# Tuning a minibinder against a bacterial SprT-like protein

The target is a bacterial SprT-like domain-containing protein, possibly a single domain of it, and the binder is a 64-residue miniprotein.

Target sequence: MADLTRVRRWADALIAMHLDPAVWSFAFDNAKTRAGLCDYGKKLISVSRHLAERYDDDEIHQVLLHEVAHAIAGSKAGHGPRWRSVAEELGYVGDRLHDGAIASELAPWVGRCPAGHEHYRYRTPARPLSCGRCSKRYDDANLITWVRRPV

Starting binder: NEFDELGPDFYFRLNGEEYALIVKREYFDVYAYLYNFKTKKLKQLPPEFDDDPSDDEILDFINQ

The predicted pose of the binder on its target:
Amino acid sequence: MADLTRVRRWADALIAMHLDPAVWSFAFDNAKTRAGLCDYGKKLISVSRHLAERYDDDEIHQVLLHEVAHAIAGSKAGHGPRWRSVAEELGYVGDRLHDGAIASELAPWVGRCPAGHEHYRYRTPARPLSCGRCSKRYDDANLITWVRRPV
Amino acid sequence: NEFDELGPDFYFRLNGEEYALIVKREYFDVYAYLYNFKTKKLKQLPPEFDDDPSDDEILDFINQ
């Protein structure tokens, strides 16, 4: 479990080292399933406070390298060759990190379709949702049944 | 087409039109898309919606 104060220090150091700290800044955000974000419009690197509390130091460091690589490579690079080259030079090792499915554990709503597929939501579903894995179109036969669980 | 390759998470109806919400993850990034079956348009949702947009967020986005 990463220390948020240490994460901010790492982010500030990476920004100072590889970007312009008068222009780029760091903040935590409230994303539930996205670990990090590079916002080119705001010149902001952000990390989910929720996922940071679940990841270890190495995992969060990799998230920061990934996002700083986006800032260096530019908004049109995506995960293409330029981004990949920058990320590797920074020490990003992609395949070392497994997915962060911790956010599904935090979701208060668990849904199941009649075929047994599981779905997770943070907000109460306001309308009928039919399972995407069961068909290629909306189908009442595949409606997801939602149950609130303790989190 | 591209819709089949994306693998939608679920379908819903809103204002008489049918949509698919598609969430894709690459490394640490989350990308969410909304597909309208009537117009055949696929639009990427703003990243601040994460993978859990509200009805109002979707309506505001559609009406831009």

The target's site includes a histidine pocket (His66, His70, His79), loop residues Thr33 and Arg34, and an arginine-rich stretch from Arg121 to Tyr138. All structures and outcomes here are model predictions, not experimental results. Each round is compared with the baseline, the best design so far.

## The histidine pocket

Round 1 pairs E26V with Y31H, and predicted binding is unchanged. Binder Glu26 hydrogen-bonds to target His79, while Val26 holds no stable contact. Binder Tyr31 packs against the same histidine, which His31 only grazes. Neither original contact seems essential.

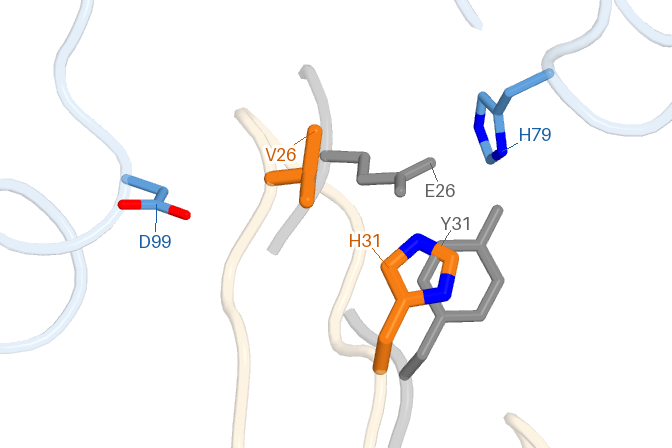
E26V and Y31H near target His79 and Asp99, with old side chains in gray, new ones in orange and target residues in blue. Each close-up shows one of several predicted models, with close polar atoms joined by dashes; some don't hold up in repeat predictions, and the text doesn't count them.

Round 2, Y27G, comes out level in the prediction. Binder Tyr27 lies against target His66, His79, Trp83, Tyr92 and Gly94, whereas glycine merely brushes target Asp99. The contacts do not explain why losing so much packing costs so little.

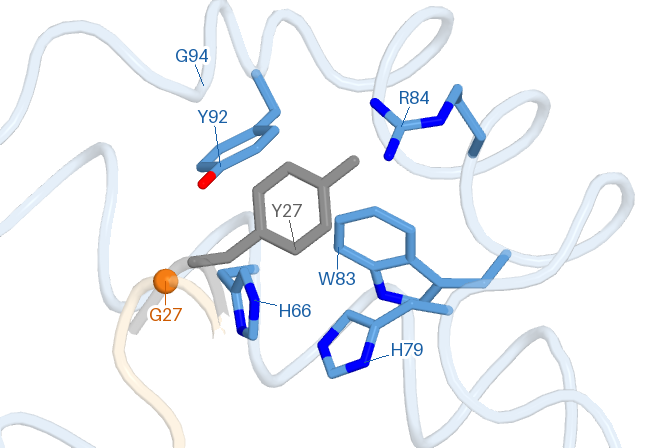
Y27G with target His66, His79, Trp83 and Tyr92.

## The arginine-rich stretch and the strand beside it

Round 3 combines F12Y and D52N, and predicted binding is reduced. In the binder's first strand, Tyr12 keeps the packing of Phe12 on target Leu129 but loses target Arg127. In a binder loop, Asn52 replaces the salt bridge from Asp52 to target Arg121 with a neutral hydrogen bond, and gives up backbone hydrogen bonds with target Tyr122 and Arg123. Either swap could be responsible.

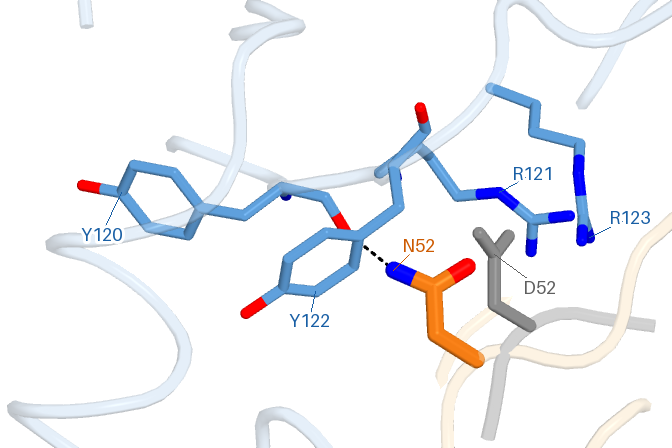
D52N with target Tyr120, Arg121, Tyr122 and Arg123.

With F10T in round 4, the binder is predicted to bind more tightly. Its Phe10 packs on target Arg121 and Leu129; Thr10 keeps the leucine contact and hydrogen-bonds to the arginine. Neighboring binder Asp9 also gains a salt bridge to Arg121. A small hydroxyl side chain probably suits this charged spot better than a ring, and may leave room for the aspartate. F10T enters the baseline.

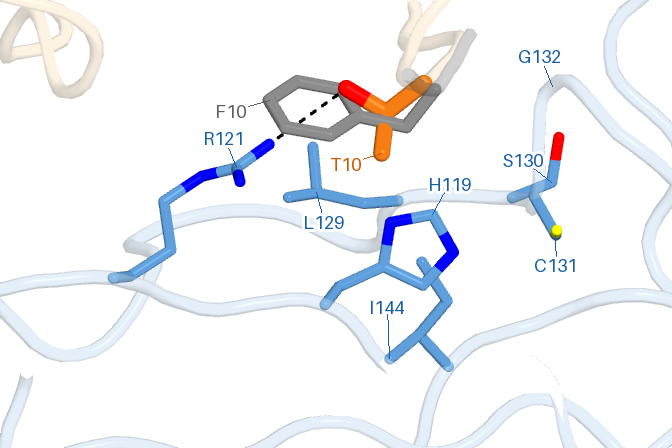
F10T with target His119, Arg121 and Leu129.

Round 5 brings Y11F and D50G, with no change in predicted binding. Like Tyr11, binder Phe11 pairs its backbone with target Ser130 and packs along target Cys131, Gly132 and Ser135 through Tyr138. Without the hydroxyl, it loses hydrogen bonds to the backbone of Ser135 and Lys136. Binder Gly50 drops the aspartate's hydrogen bonds to target Lys32 and Thr33, though binder Asp51 picks one up with Thr33, perhaps compensating.

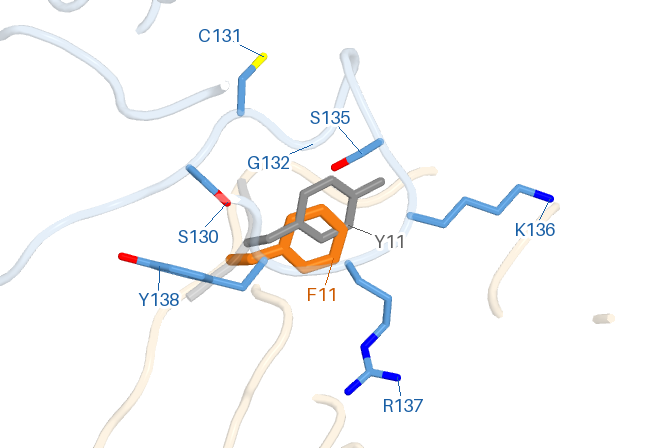
Y11F with target Ser130 and Ser135 through Tyr138.

R13F, in round 6, leaves predicted binding where it was. Arginine and phenylalanine at this binder position both rest on target Tyr138 and hydrogen-bond through their backbone to target Arg127. Neither interaction requires a positive charge.

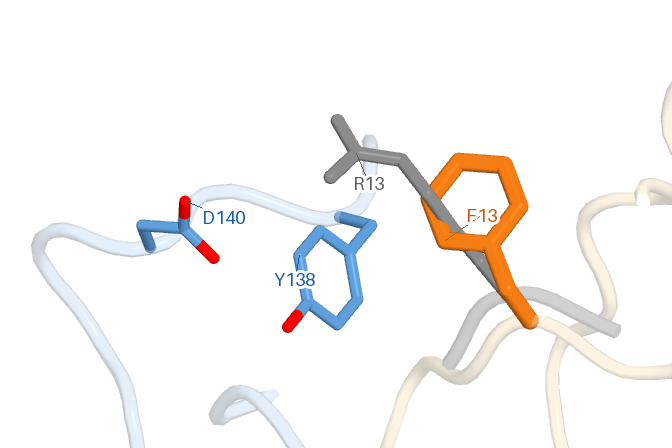
R13F with target Tyr138 and Asp140.

Round 7 joins Y11F and R13F, and the prediction is a tie. Both binder rings preserve the original packing, and the backbone bonds to target Ser130 and Arg127 survive. The Tyr11 hydroxyl again looks dispensable.

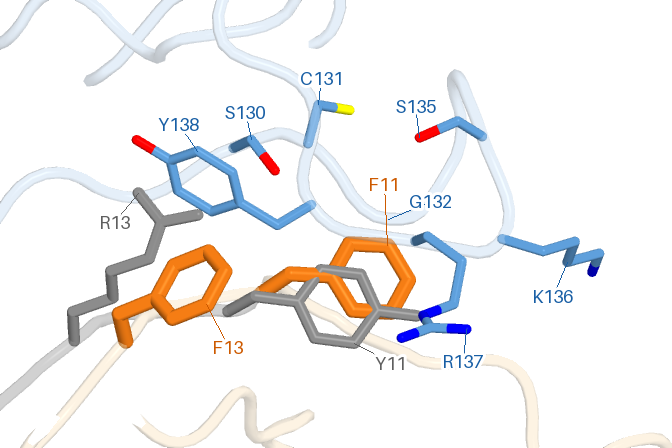
Y11F and R13F with target Ser130, Lys136, Arg137 and Tyr138.

## The binder's N-terminal segment

Round 8 makes the swap N1D, and predicted binding holds steady. Neither residue at the binder's tip keeps contact with the target, so the added negative charge has no evident partner.

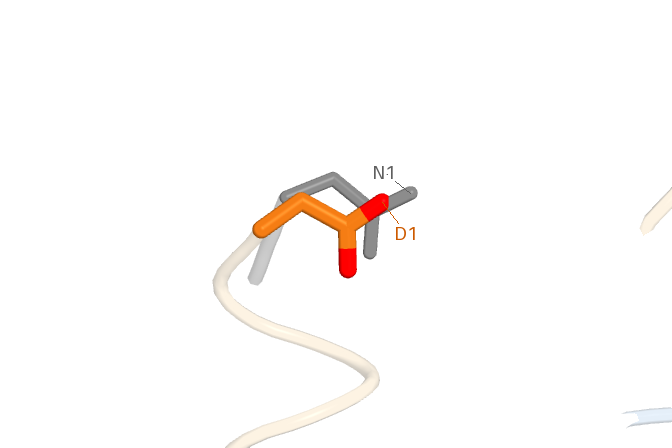
N1D, with no target residue close enough to be drawn.

In round 9, E5K with Y11F comes out even with the baseline in the prediction. Binder position 5, in the first helix, has no lasting target contact with either charge. Binder Phe11 once more retains its packing and its backbone pairing with target Ser130.

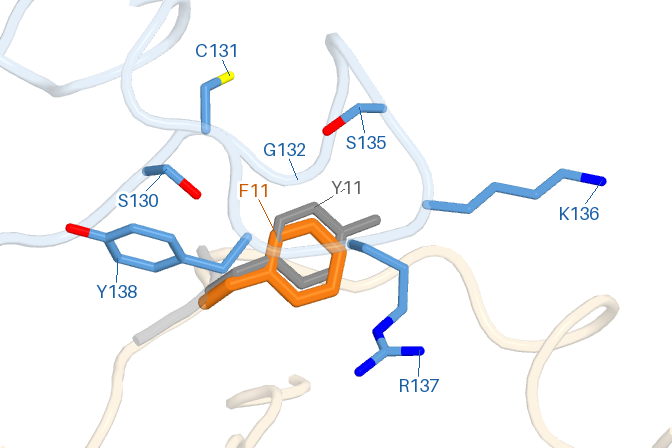
Y11F with target Ser130, Cys131, Gly132 and Tyr138.

## The binder's loops and nearby strands

Round 10 tries F28Y and D55S; predicted binding is unchanged. Binder Tyr28 stays against target Gln62, Val63, His66 and Tyr92, exchanging target Ala35 for Leu97. In the binder's second helix, Ser55 hydrogen-bonds to target Arg127 where Asp55 forms a salt bridge. Both swaps preserve the main partners, which may explain the tolerance.

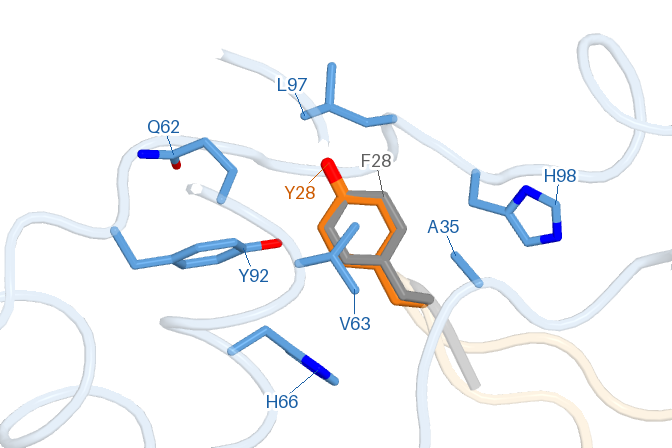
F28Y with target Ala35, Val63, His66, Tyr92 and Leu97.

P8Q and D52Q, in round 11, make no clear difference to predicted binding. Binder Gln8 packs on target Gly132, which proline only skims. Binder Gln52 loses the aspartate's salt bridge, in this baseline to target Arg123, but hydrogen-bonds to target Arg121 and packs on Arg123 and Pro125. A charge at position 52 therefore seems optional, and its loss alone may not explain round 3.

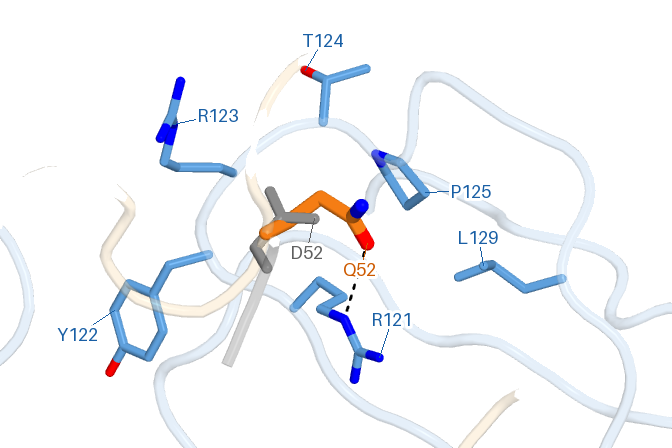
D52Q with target Arg121, Arg123 and Pro125.

Round 12 introduces D51T, which comes out ahead in the prediction. Binder Asp51 simply rests against target Thr33, whereas Thr51 also hydrogen-bonds to it. Next door, binder Asp52 gains packing on target Arg123. A neutral hydroxyl plausibly suits Thr33 while the loop sits this way, although similar bonds appear in earlier rounds without a gain. The baseline now carries F10T and D51T.

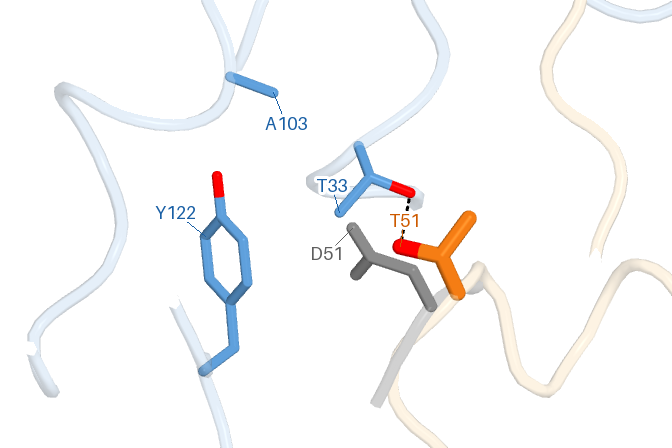
D51T with target Thr33, Ala103 and Tyr122.

For F12W in round 13, the binding prediction stays put. The binder's larger ring covers target Arg127 and Leu129 just as phenylalanine does, finding no new partner. The hydrogen bond from binder Thr51 to target Thr33 disappears without penalty, further reason to doubt that it alone explains round 12.

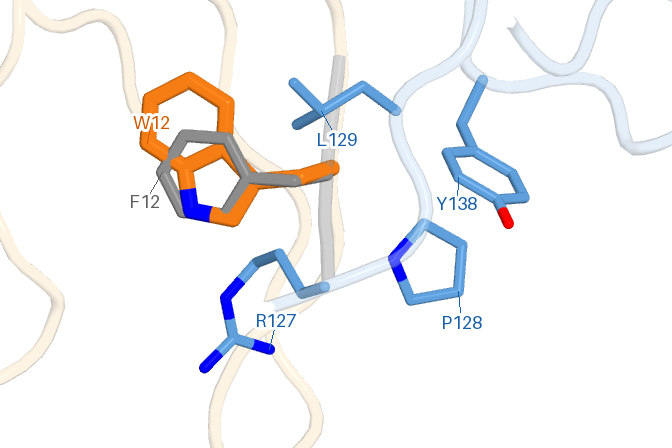
F12W with target Arg127, Pro128, Leu129 and Tyr138.

Round 14, E26M, is predicted to bind about as well as the baseline. Binder Met26 packs against target His79 instead of hydrogen-bonding to it. Together with the valine of round 1, this suggests that the position need not be polar.

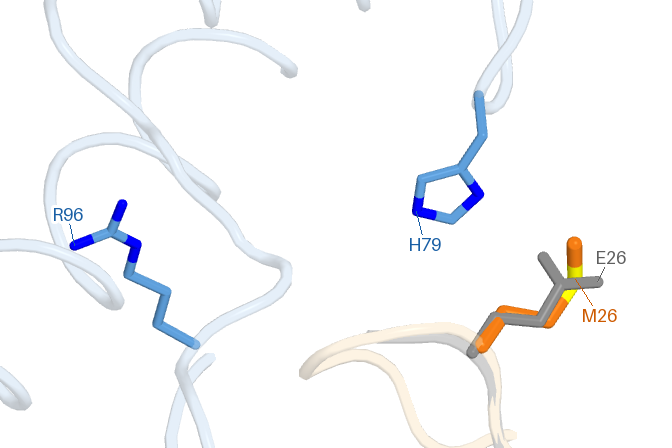
E26M with target His79 and Arg96.

Round 15 couples T51D with D52S, and predicted binding is improved. Binder position 51 leaves target Thr33, and the restored aspartate takes over much of the role of Asp52, packing on target Arg121 and Tyr122 and hydrogen-bonding to the backbone of Tyr122 and Arg123. Binder Ser52 packs on Arg123 and bonds to its backbone. Binder Val23 and Arg25 also gain packing on target Arg121 and Tyr122, respectively.

The loop appears to have shifted by one residue. Since Asp51 faces Thr33 in the round 4 design, which differs only at position 52, the serine probably permits this arrangement. Both swaps enter the baseline.

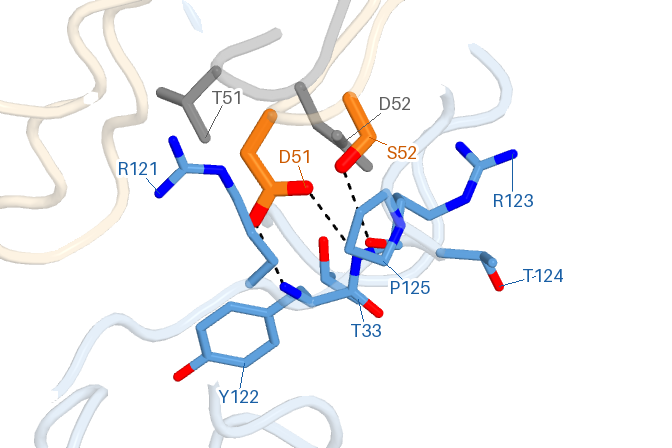
T51D and D52S with target Thr33, Arg121, Tyr122 and Arg123.

With D51K in round 16, the binder is predicted to bind far more weakly. Its Lys51 keeps none of the aspartate's contacts with target Arg121 through Arg123, and the packing gained by binder Val23 and Arg25 vanishes too. A long, positive side chain is probably repelled by the arginines, and it cannot accept hydrogen bonds from backbone NH groups as a carboxylate can. The swap is dropped.

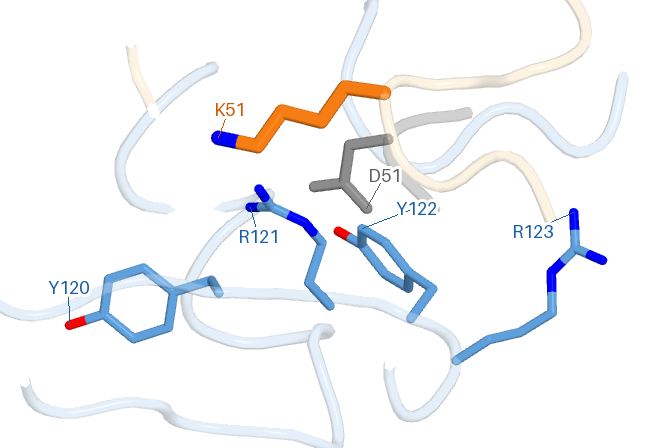
D51K with target Tyr120, Arg121, Tyr122 and Arg123.

## The whole interface

The best design comes from round 15. With position 51 back to aspartate, it differs from the start only by F10T and D52S. It comes out far ahead of the starting binder in the prediction, with a confidently modelled interface.

Final binder: NEFDELGPDTYFRLNGEEYALIVKREYFDVYAYLYNFKTKKLKQLPPEFDDSPSDDEILDFINQ

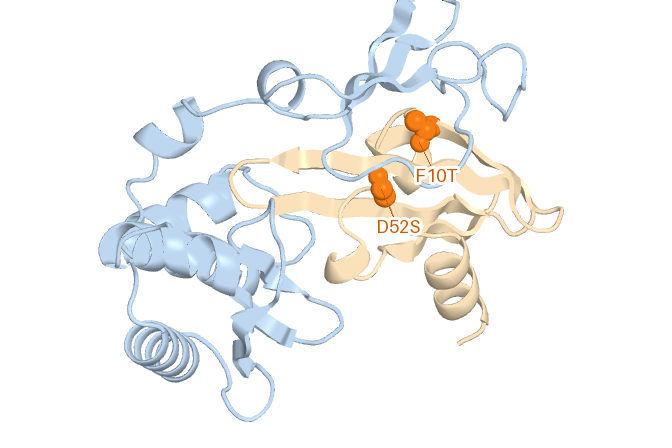
The final complex, with the target in pale blue, the binder in pale orange and the side chains that differ from the start as orange spheres.

The predictions favor short polar and acidic side chains around target Arg121 through Arg123: threonine at binder position 10, beside Asp9, and aspartate at 51 followed by serine at 52. Threonine at 51 is favored over aspartate when 52 is aspartate, so these positions are best chosen together.

The binder's first strand pairs with target Ser130 and holds rings in every variant at 11 (Tyr or Phe) and in the tolerated ones at 12 (Phe or Trp), while 13 accepts Arg or Phe against target Tyr138. Binder Phe28, or tyrosine, packs by target Val63, His66 and Tyr92. Binder Glu18, Glu48 and Asp55 form salt bridges with target Arg137, Lys42 and Arg127, though none is tested alone. Binder positions 1, 5, 26 and 27 appear forgiving.

Above all, the predictions disfavor lysine at binder position 51, and probably other positive charges there. They also argue against a return to phenylalanine at 10 and against combining F12Y with D52N.